Fitting a helical minibinder to a bacterial nucleotidyltransferase family protein

This site on a bacterial nucleotidyltransferase family protein asks a binder to handle very different chemistries side by side. A tryptophan and a histidine present aromatic surfaces, a cluster of carboxylates presents negative charge, and a loop rich in glycine and proline offers mostly backbone. All structures and binding effects described here were computed, and none of the binders was made or tested.

The target sequence: MKSINNMNLGELAAFIDTHLREKGINVVLSGGASVAIYSDHKYVSKDLDFIGRYSIDHKKVESAMLEIGFERQGRYYHHPKTSYFAEFISGPPTVGQDPISEVREVELETGIVRIISPTDSVKDRLAAFYHWGDKQSLEQALLISRSNDIDIKNVELWSIREGKKNEFGEYKRRLKTDA

The starting minibinder, 63 residues long: MSEEELEEFLKKLKKMLKKIIEVYKKIVEAKKNGEDPERNVYLFRSYTYHARKGVEKFLEKVQ

Modelled complex:
Amino acid sequence: MKSINNMNLGELAAFIDTHLREKGINVVLSGGASVAIYSDHKYVSKDLDFIGRYSIDHKKVESAMLEIGFERQGRYYHHPKTSYFAEFISGPPTVGQDPISEVREVELETGIVRIISPTDSVKDRLAAFYHWGDKQSLEQALLISRSNDIDIKNVELWSIREGKKNEFGEYKRRLKTDA
Amino acid sequence: MSEEELEEFLKKLKKMLKKIIEVYKKIVEAKKNGEDPERNVYLFRSYTYHARKGVEKFLEKVQ
Repeated sequence: MKSINNMNLGELAAFIDTHLREKGINVVLSGGASVAIYSDHKYVSKDLDFIGRYSIDHKKVESAMLEIGFERQGRYYHHPKTSYFAEFISGPPTVGQDPISEVREVELETGIVRIISPTDSVKDRLAAFYHWGDKQSLEQALLISRSNDIDIKNVELWSIREGKKNEFGEYKRRLKTDA
Repeated sequence: MSEEELEEFLKKLKKMLKKIIEVYKKIVEAKKNGEDPERNVYLFRSYTYHARKGVEKFLEKVQ
């Protein structure tokens, strides 16, 4: 088993989620850490966003995280041997007005992480772009899309329901462009 | 952060807060009418999550 100080973000997510599953804690990885996994770490964030399948028992989470050396500091869980930190958010996991379509499992050297699908990861990043004009999030959505099968029609229909047809057009145009 | 960047953030924050309040009102209305609020609960979670993430990015820039 790789030590925590040698884990990349995805490996750390899998290590944590394997422990959480053994403790009966049902979460799904989302956010920038999902992008890291689906981009083969071409993008890396500092945080792990775990979203509860249901409501989260924060005392149970705190106990489980402490067993693997993570201590809570406000909303975040930190470990002295890594700069990555974790957050736990009450579920269910959603993208806009829709639930996520599926929970995937990705196996890494350090265990199995339960994670949103690549299509839902694109939608999550596009939501940040749609609401904040966050161009970094648009780039992340494109990065995932170039390395994974994305249900583009699903993303389009969802974007229209979000009132973001024009912004979806920019994502689709960029996806076709080689630069 | 430039003054232009601060104004743009404020504009987007106001827009996000307005959306959150509108969705909250729809949830309350659905419950009053005995309707299923589930779609708007999903939207409320998504909007509040992304609003918080945007604020966190802003705070990192003003440090």

At the start, the binder's first helix gathered Phe9, Lys12, Leu13 and Met16 around target Trp132. Its second helix ran from the target loop at Gly96 to the acidic strand residues Asp47, Asp49 and Glu87. Each step was applied to the working design, meaning the best so far, and compared with it.

The first step, Glu56→Asp, left predicted binding about the same. On the binder's second helix, the glutamate had only grazed target Tyr76. The shorter aspartate formed a salt bridge with target Arg75, while binder Arg52 stopped resting against that arginine. The effects may have canceled, and Glu56 stayed.

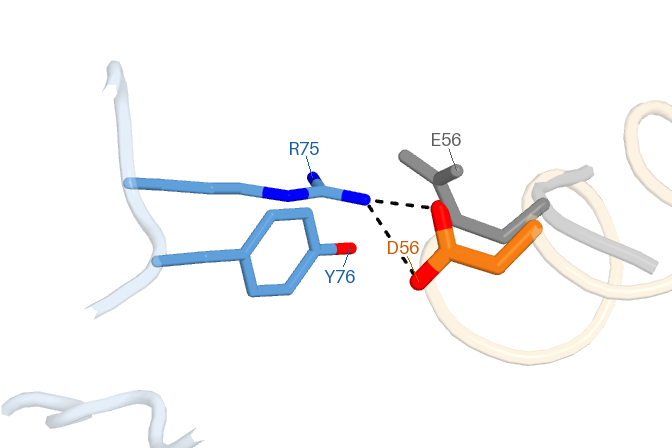
Glu56→Asp near target Arg75 and Tyr76, with the old side chain in gray, the new one in orange and target residues in blue. Here and below, any dashes link polar atoms that lie close in one sampled model; the text counts only contacts that most of the models share.

Phe9→Ile/Lys19→His/Leu43→Ile gave a large predicted loss and was discarded. Binder Phe9 had lain against target Trp132, Lys19 near the like charge of target Lys164, and Leu43 against target Gly96 and Gln97. The variant could not be placed reliably on the target, so its contacts are unknown. Losing an aromatic ring or adding β-branched residues to helices could each have hurt.

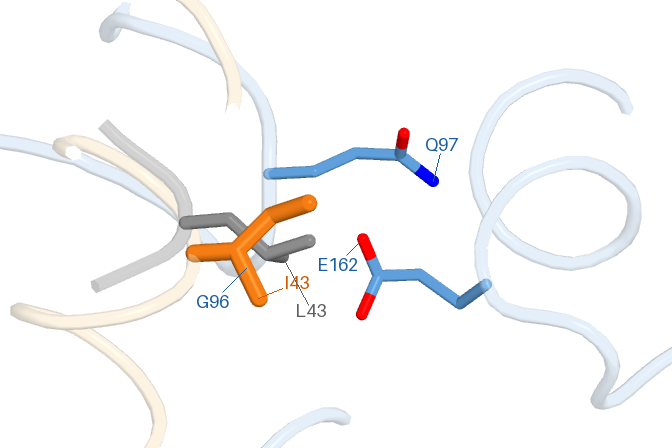
Leu43→Ile, with target Gly96, Gln97 and Glu162.

Lys12→Ala/Lys57→Arg was computed to be unfavorable. Binder Ala12 still touched target Trp132 but could not make the lysine's hydrogen bond to its backbone. Binder Arg57 kept the salt bridge to target Asp134, lost the hydrogen bond to Gln136, and approached the target's positive Arg125. Either change could account for the loss, and both were dropped.

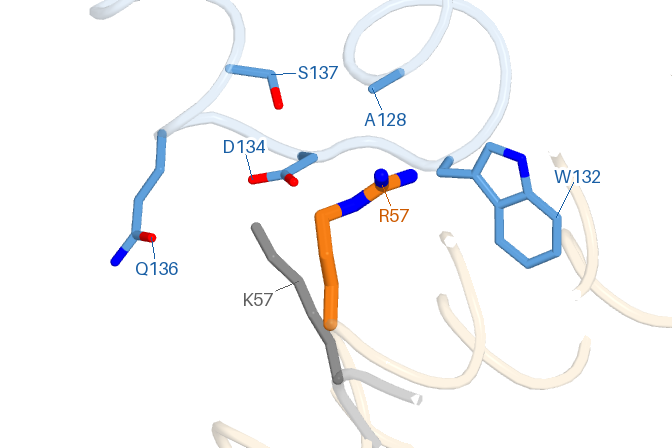
Lys57→Arg among target Trp132, Asp134 and Gln136.

With Tyr47→Phe/Phe58→Tyr, the binder was predicted to bind much more weakly. Binder Tyr47 had leaned on target His131, whereas Phe58 had no consistent target partner. The pair removed a hydroxyl from one ring and added one to the other, but no dependable binding arrangement emerged to show which mattered. Neither was kept.

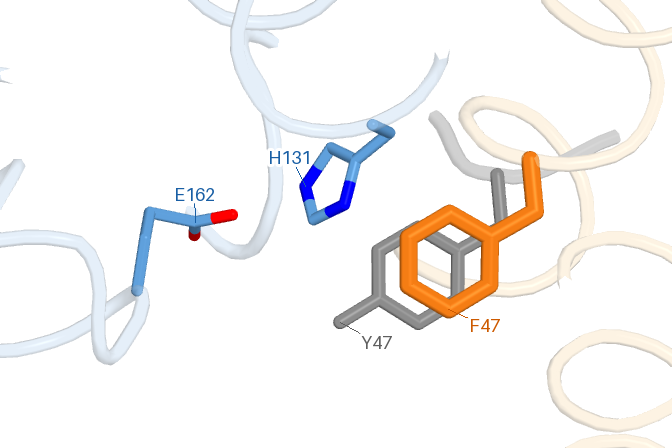
Tyr47→Phe beside target His131 and Glu162.

Tyr42→Asn made no appreciable predicted difference. The binder's tyrosine had spread across the target loop, touching Pro92, Thr94, Gln97, Asp98 and Pro99. Asparagine covered only Thr94 and Gln97, but it preserved the main-chain hydrogen bond to Thr94 and added a bond to the backbone of Gln97. That polar contact perhaps made up for the lost surface. Tyr42 remained.

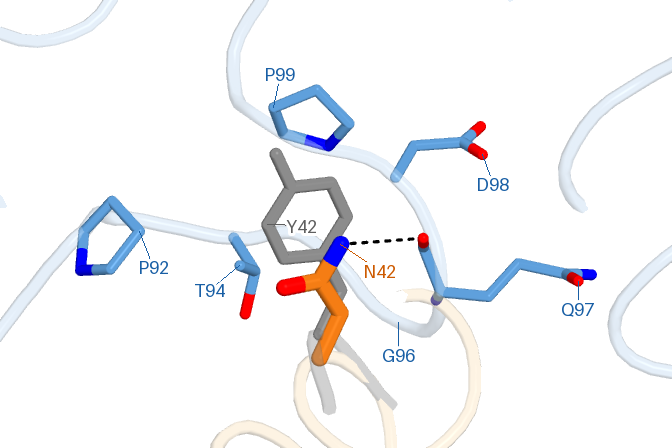
Tyr42→Asn against the target loop, including Pro92, Thr94, Gln97 and Pro99.

Leu43→Lys/Arg52→Phe brought a predicted loss and was set aside. Binder Leu43 had sat against target Gly96 and Gln97, and Arg52 had paired with target Glu87 despite lying close to the target's Arg75. Phenylalanine cannot form that salt bridge, but the variant's placement was too uncertain to assign a cause.

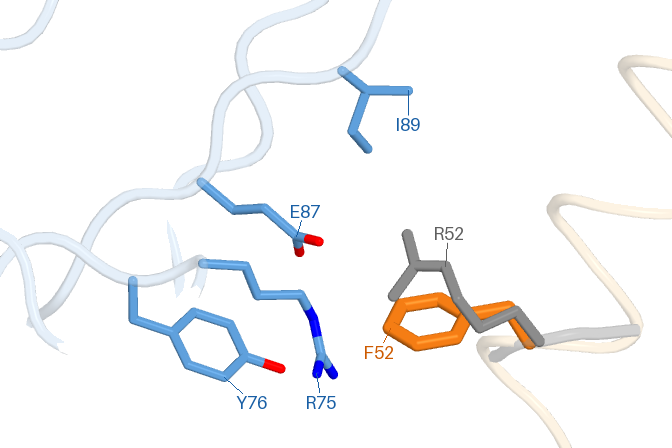
Arg52→Phe, with target Arg75, Tyr76, Glu87 and Ile89.

Lys11→Arg/Lys12→Asn/Leu43→Ala produced a predicted gain and became the working design. Binder position 11 had no lasting target contact before or after, and Asn12 engaged target Trp132 as the lysine had. Binder Ala43 kept the main-chain hydrogen bond with target Gly96 while covering less of the loop. Elsewhere, binder Tyr47 gained packing and a hydrogen bond with target Glu162, and binder Lys15 no longer lay near target Lys164. The smaller alanine may have let the helix settle differently, though no change was isolated here.

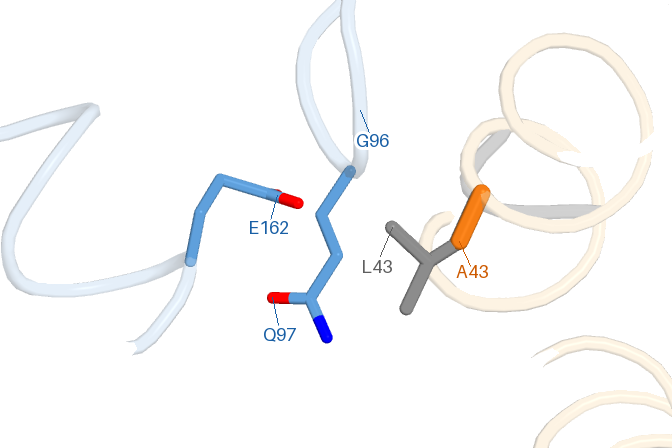
Leu43→Ala near target Gly96, Gln97 and Glu162.

Met16→Phe was computed to be favorable and was carried forward. Both side chains reached from the binder's first helix to target His131 and Trp132, so the partners did not change. A rigid, flat ring plausibly fits these aromatic residues better than a flexible thioether. The gain came even though binder Tyr47 and His50 gave up contact with target His131, and His50 also with target Ala128.

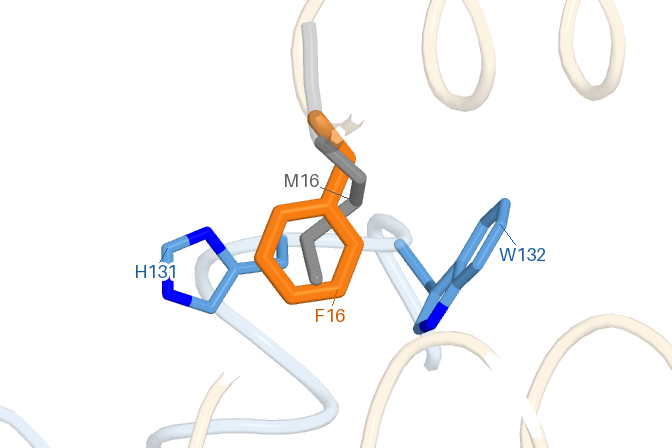
Met16→Phe beside target His131 and Trp132.

After Lys19→Ile/Ala51→Leu, the binder was predicted to bind more tightly, and both changes joined the working design. Binder Lys19 had by now been touching target His131 and hydrogen bonding to the backbone of Glu162, whereas isoleucine only skimmed target His131 and Lys164. On the second helix, Ala51 had scarcely reached target Trp132, and leucine packed against it. Fuller burial of the indole is an attractive explanation, although removing a positive charge near target Lys164 could also have helped.

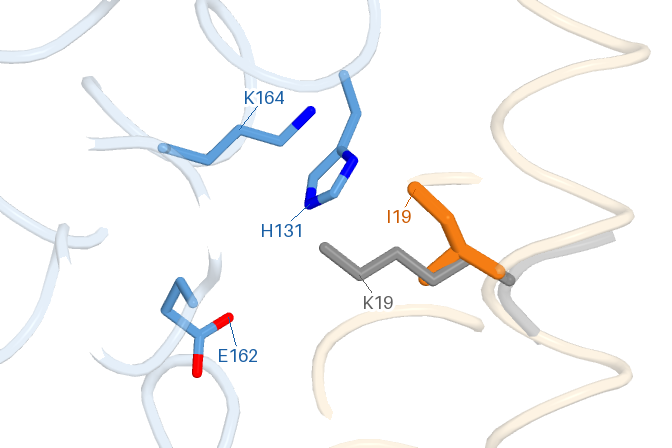
Lys19→Ile, with target His131, Glu162 and Lys164.

Phe16→Pro/Tyr49→Phe caused a large predicted loss and was rejected. Binder Pro16 still met target Trp132 but lost His131, and proline, lacking an amide hydrogen, tends to disrupt a helix. Binder Phe49 stayed against target Asp49 and Ile89 but had no hydroxyl to bond with the carboxylate. Both changes looked costly, and their shares could not be separated.

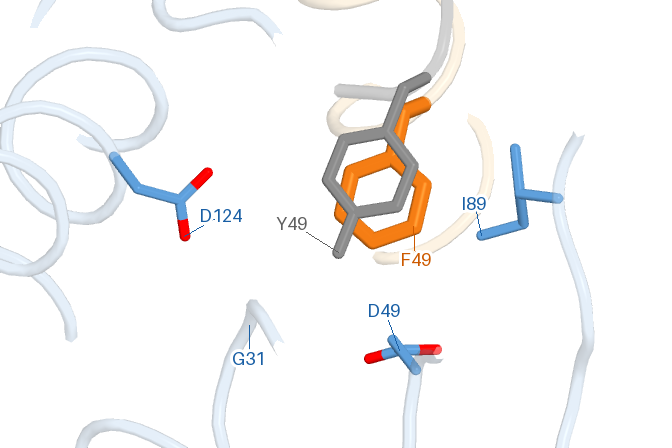
Tyr49→Phe among target Gly31, Asp49, Ile89 and Asp124.

Arg45→Leu was computed to be neutral. The binder's arginine had lain along target Gly91 and Pro92, hydrogen bonding to the glycine's backbone. Leucine kept only the contact with Pro92, while binder Ser46 picked up interactions with target Thr94. The arginine's bond therefore seemed replaceable, but the working design retained Arg45.

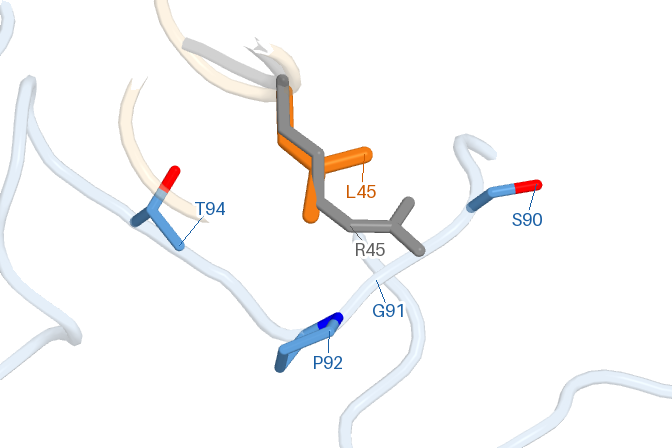
Arg45→Leu alongside target Ser90, Gly91, Pro92 and Thr94.

The Ser46→Thr/Lys53→Gln variant was predicted to bind more weakly and was not kept. Binder Thr46 preserved the serine's contacts with target Val95 and Gly96 and added a hydrogen bond to Thr94. Binder Lys53, however, had formed salt bridges with target Asp47, Asp49 and Glu87, and neutral glutamine hardly reached Asp49. Leaving this acidic cluster without that countercharge is the likelier cause, though the threonine was not tried alone.

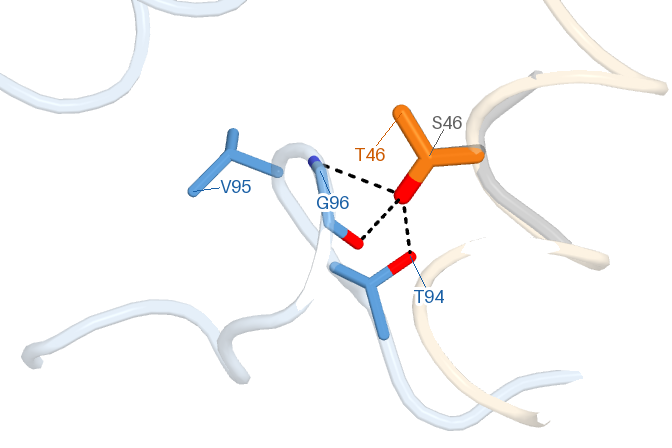
Ser46→Thr against target Thr94, Val95 and Gly96.

Tyr42→Arg/Glu56→Met left predicted binding essentially unchanged. Binder Arg42 covered the same loop residues as the tyrosine and added a hydrogen bond to the backbone of target Gln97. Binder Met56 lost the hydrogen bond that Glu56 now made to target Tyr76, and binder Arg39 lost its salt bridge with target Asp98. These shifts may have balanced, and the working design stood.

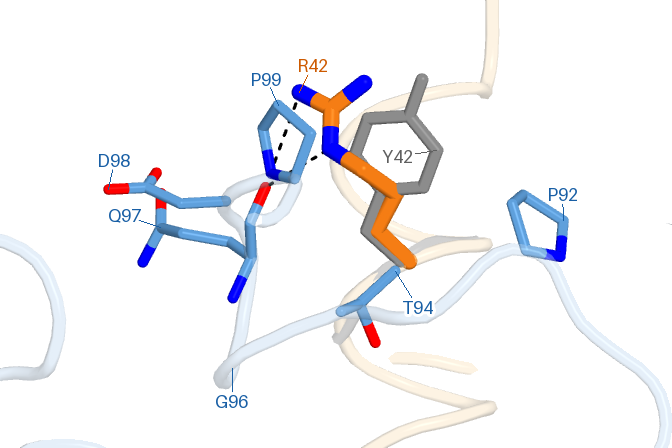
Tyr42→Arg over the target loop, including Thr94, Gln97, Asp98 and Pro99.

Arg39→Leu was computed to be unfavorable. The arginine, early in the binder's second helix, had paired with target Asp98, whereas leucine merely brushed target Gln97. Binder Arg45 also lost contact with target Pro92. A nonpolar side chain probably suits this polar edge poorly, and Arg39 stayed.

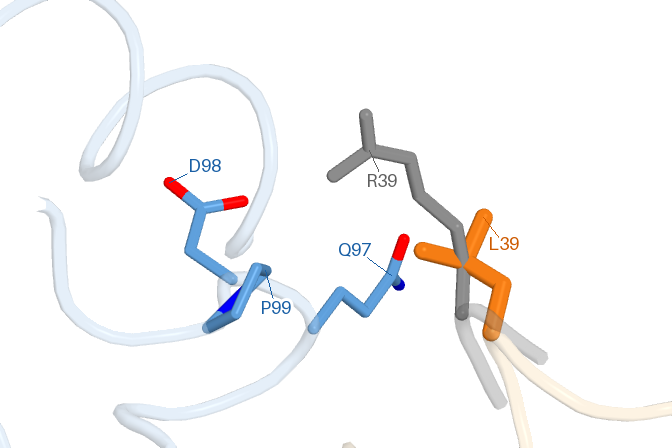
Arg39→Leu near target Gln97, Asp98 and Pro99.

Ile19→Met/Leu51→Ala/Glu56→Asp led to a large predicted loss and was dropped. Binder Met19 gained contact with target His131, but Ala51 largely withdrew from target Trp132, and Asp56 lost the hydrogen bond to target Tyr76. Since Glu56→Asp alone had been neutral, suspicion falls on the uncovered tryptophan. That earlier design lacked the bond to Tyr76, however, and position 19 changed here too, so the inference is tentative.

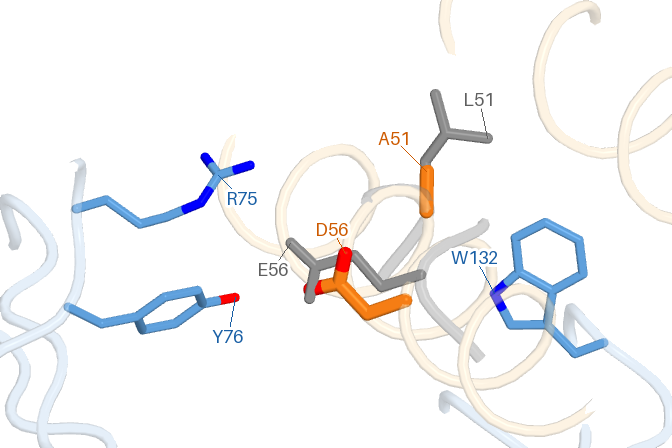
Glu56→Asp and Leu51→Ala, with target Arg75, Tyr76 and Trp132.

Arg39→His gave neither a predicted gain nor a loss, and was not adopted. Like leucine, histidine gave up the salt bridge to target Asp98 and made only glancing contact with Gln97. The missing bridge alone therefore cannot explain the leucine result. Polarity at this binder position may matter more than the particular ion pair.

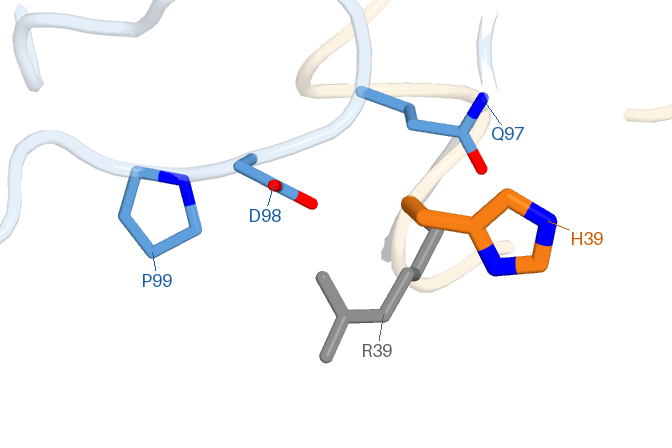
Arg39→His beside target Gln97, Asp98 and Pro99.

Asn12→Lys, which restored the starting residue, was computed to be about neutral. The lysine touched target Trp132 without the asparagine's hydrogen bond to its backbone, and binder Lys15 again approached target Lys164. Asn12 stayed, although it appeared unnecessary for holding the earlier gain in this background.

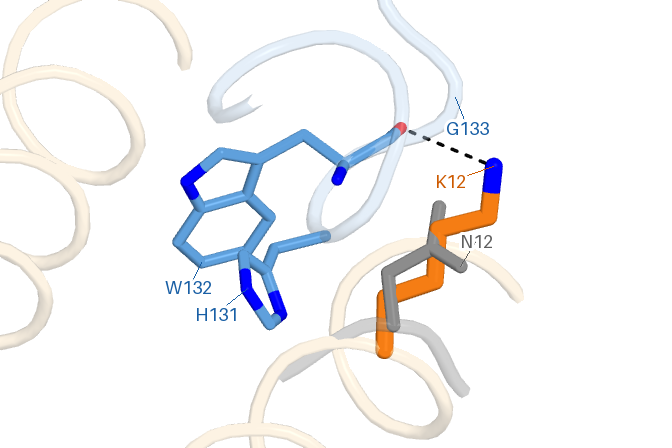
Asn12→Lys next to target His131, Trp132 and Gly133.

Phe16→Met, another reversion, resulted in a predicted loss. Methionine still met target His131 and Trp132, and binder Tyr47 and His50 recovered contact with target His131 and Ala128 respectively, while binder Tyr49 packed less against target Asp49. The contacts alone do not explain the outcome, but the exchange had now favored phenylalanine in both directions, consistent with a better aromatic fit. Phe16 was retained.

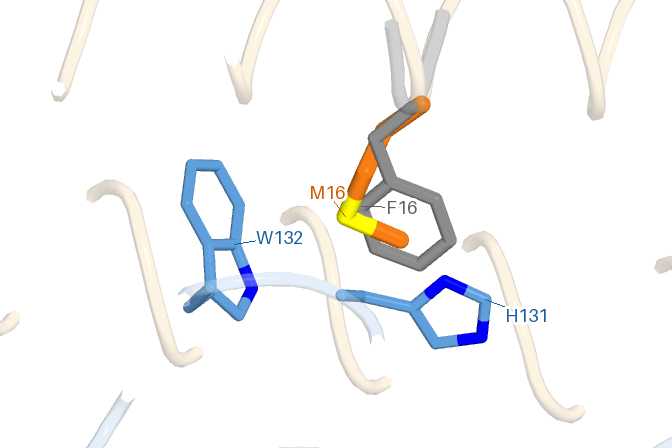
Phe16→Met against target His131 and Trp132.

The best design overall carried Lys11→Arg/Lys12→Asn/Met16→Phe/Lys19→Ile/Leu43→Ala/Ala51→Leu. It showed a large predicted gain over the start, with a confidently modelled interface.

Its sequence: MSEEELEEFLRNLKKFLKIIIEVYKKIVEAKKNGEDPERNVYAFRSYTYHLRKGVEKFLEKVQ

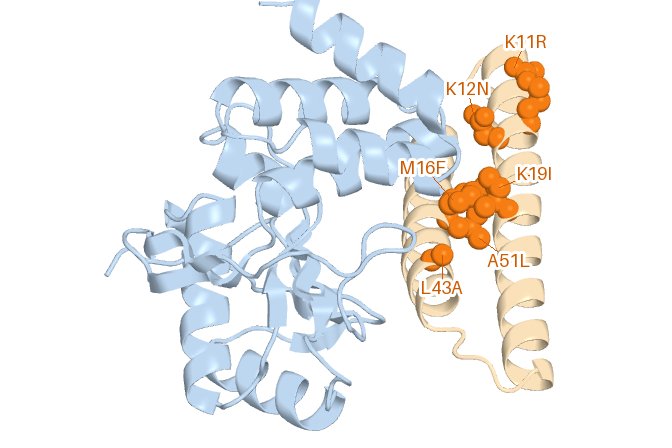
The whole final complex, with the target in pale blue, the binder in pale orange and side chains that differ from the start as orange spheres.

For this target, the predictions favor a binder that encloses Trp132 with nonpolar side chains from both helices, here Phe9, Leu13, Phe16 and Leu51. The clearest evidence is for an aromatic ring at binder position 16, which also meets target His131. Leucine at 51 and isoleucine at 19 were favored together. Toward the acidic region, the favored design places positive Lys53 among target Asp47, Asp49 and Glu87, and offers hydrogen bonds from binder Tyr49, His50 and Tyr47 to target Asp49, Asp124 and Glu162 respectively. Binder Arg52 and Lys57 add salt bridges to target Glu87 and Asp134. Support for these polar residues comes from modelled contacts and combined changes.

Along the target loop, the predictions favor backbone hydrogen bonding, with small Ala43 and Ser46 of the binder beside target Gly96. They tolerate some variety at binder positions 42, 45 and 56, either asparagine or lysine at 12, and either arginine or histidine at 39. They argue against leucine at 39 and methionine at 16. Less directly, they also discourage proline within the first helix, smaller side chains around target Trp132, removal of the hydroxyls from binder Tyr47 and Tyr49, and a neutral replacement for binder Lys53.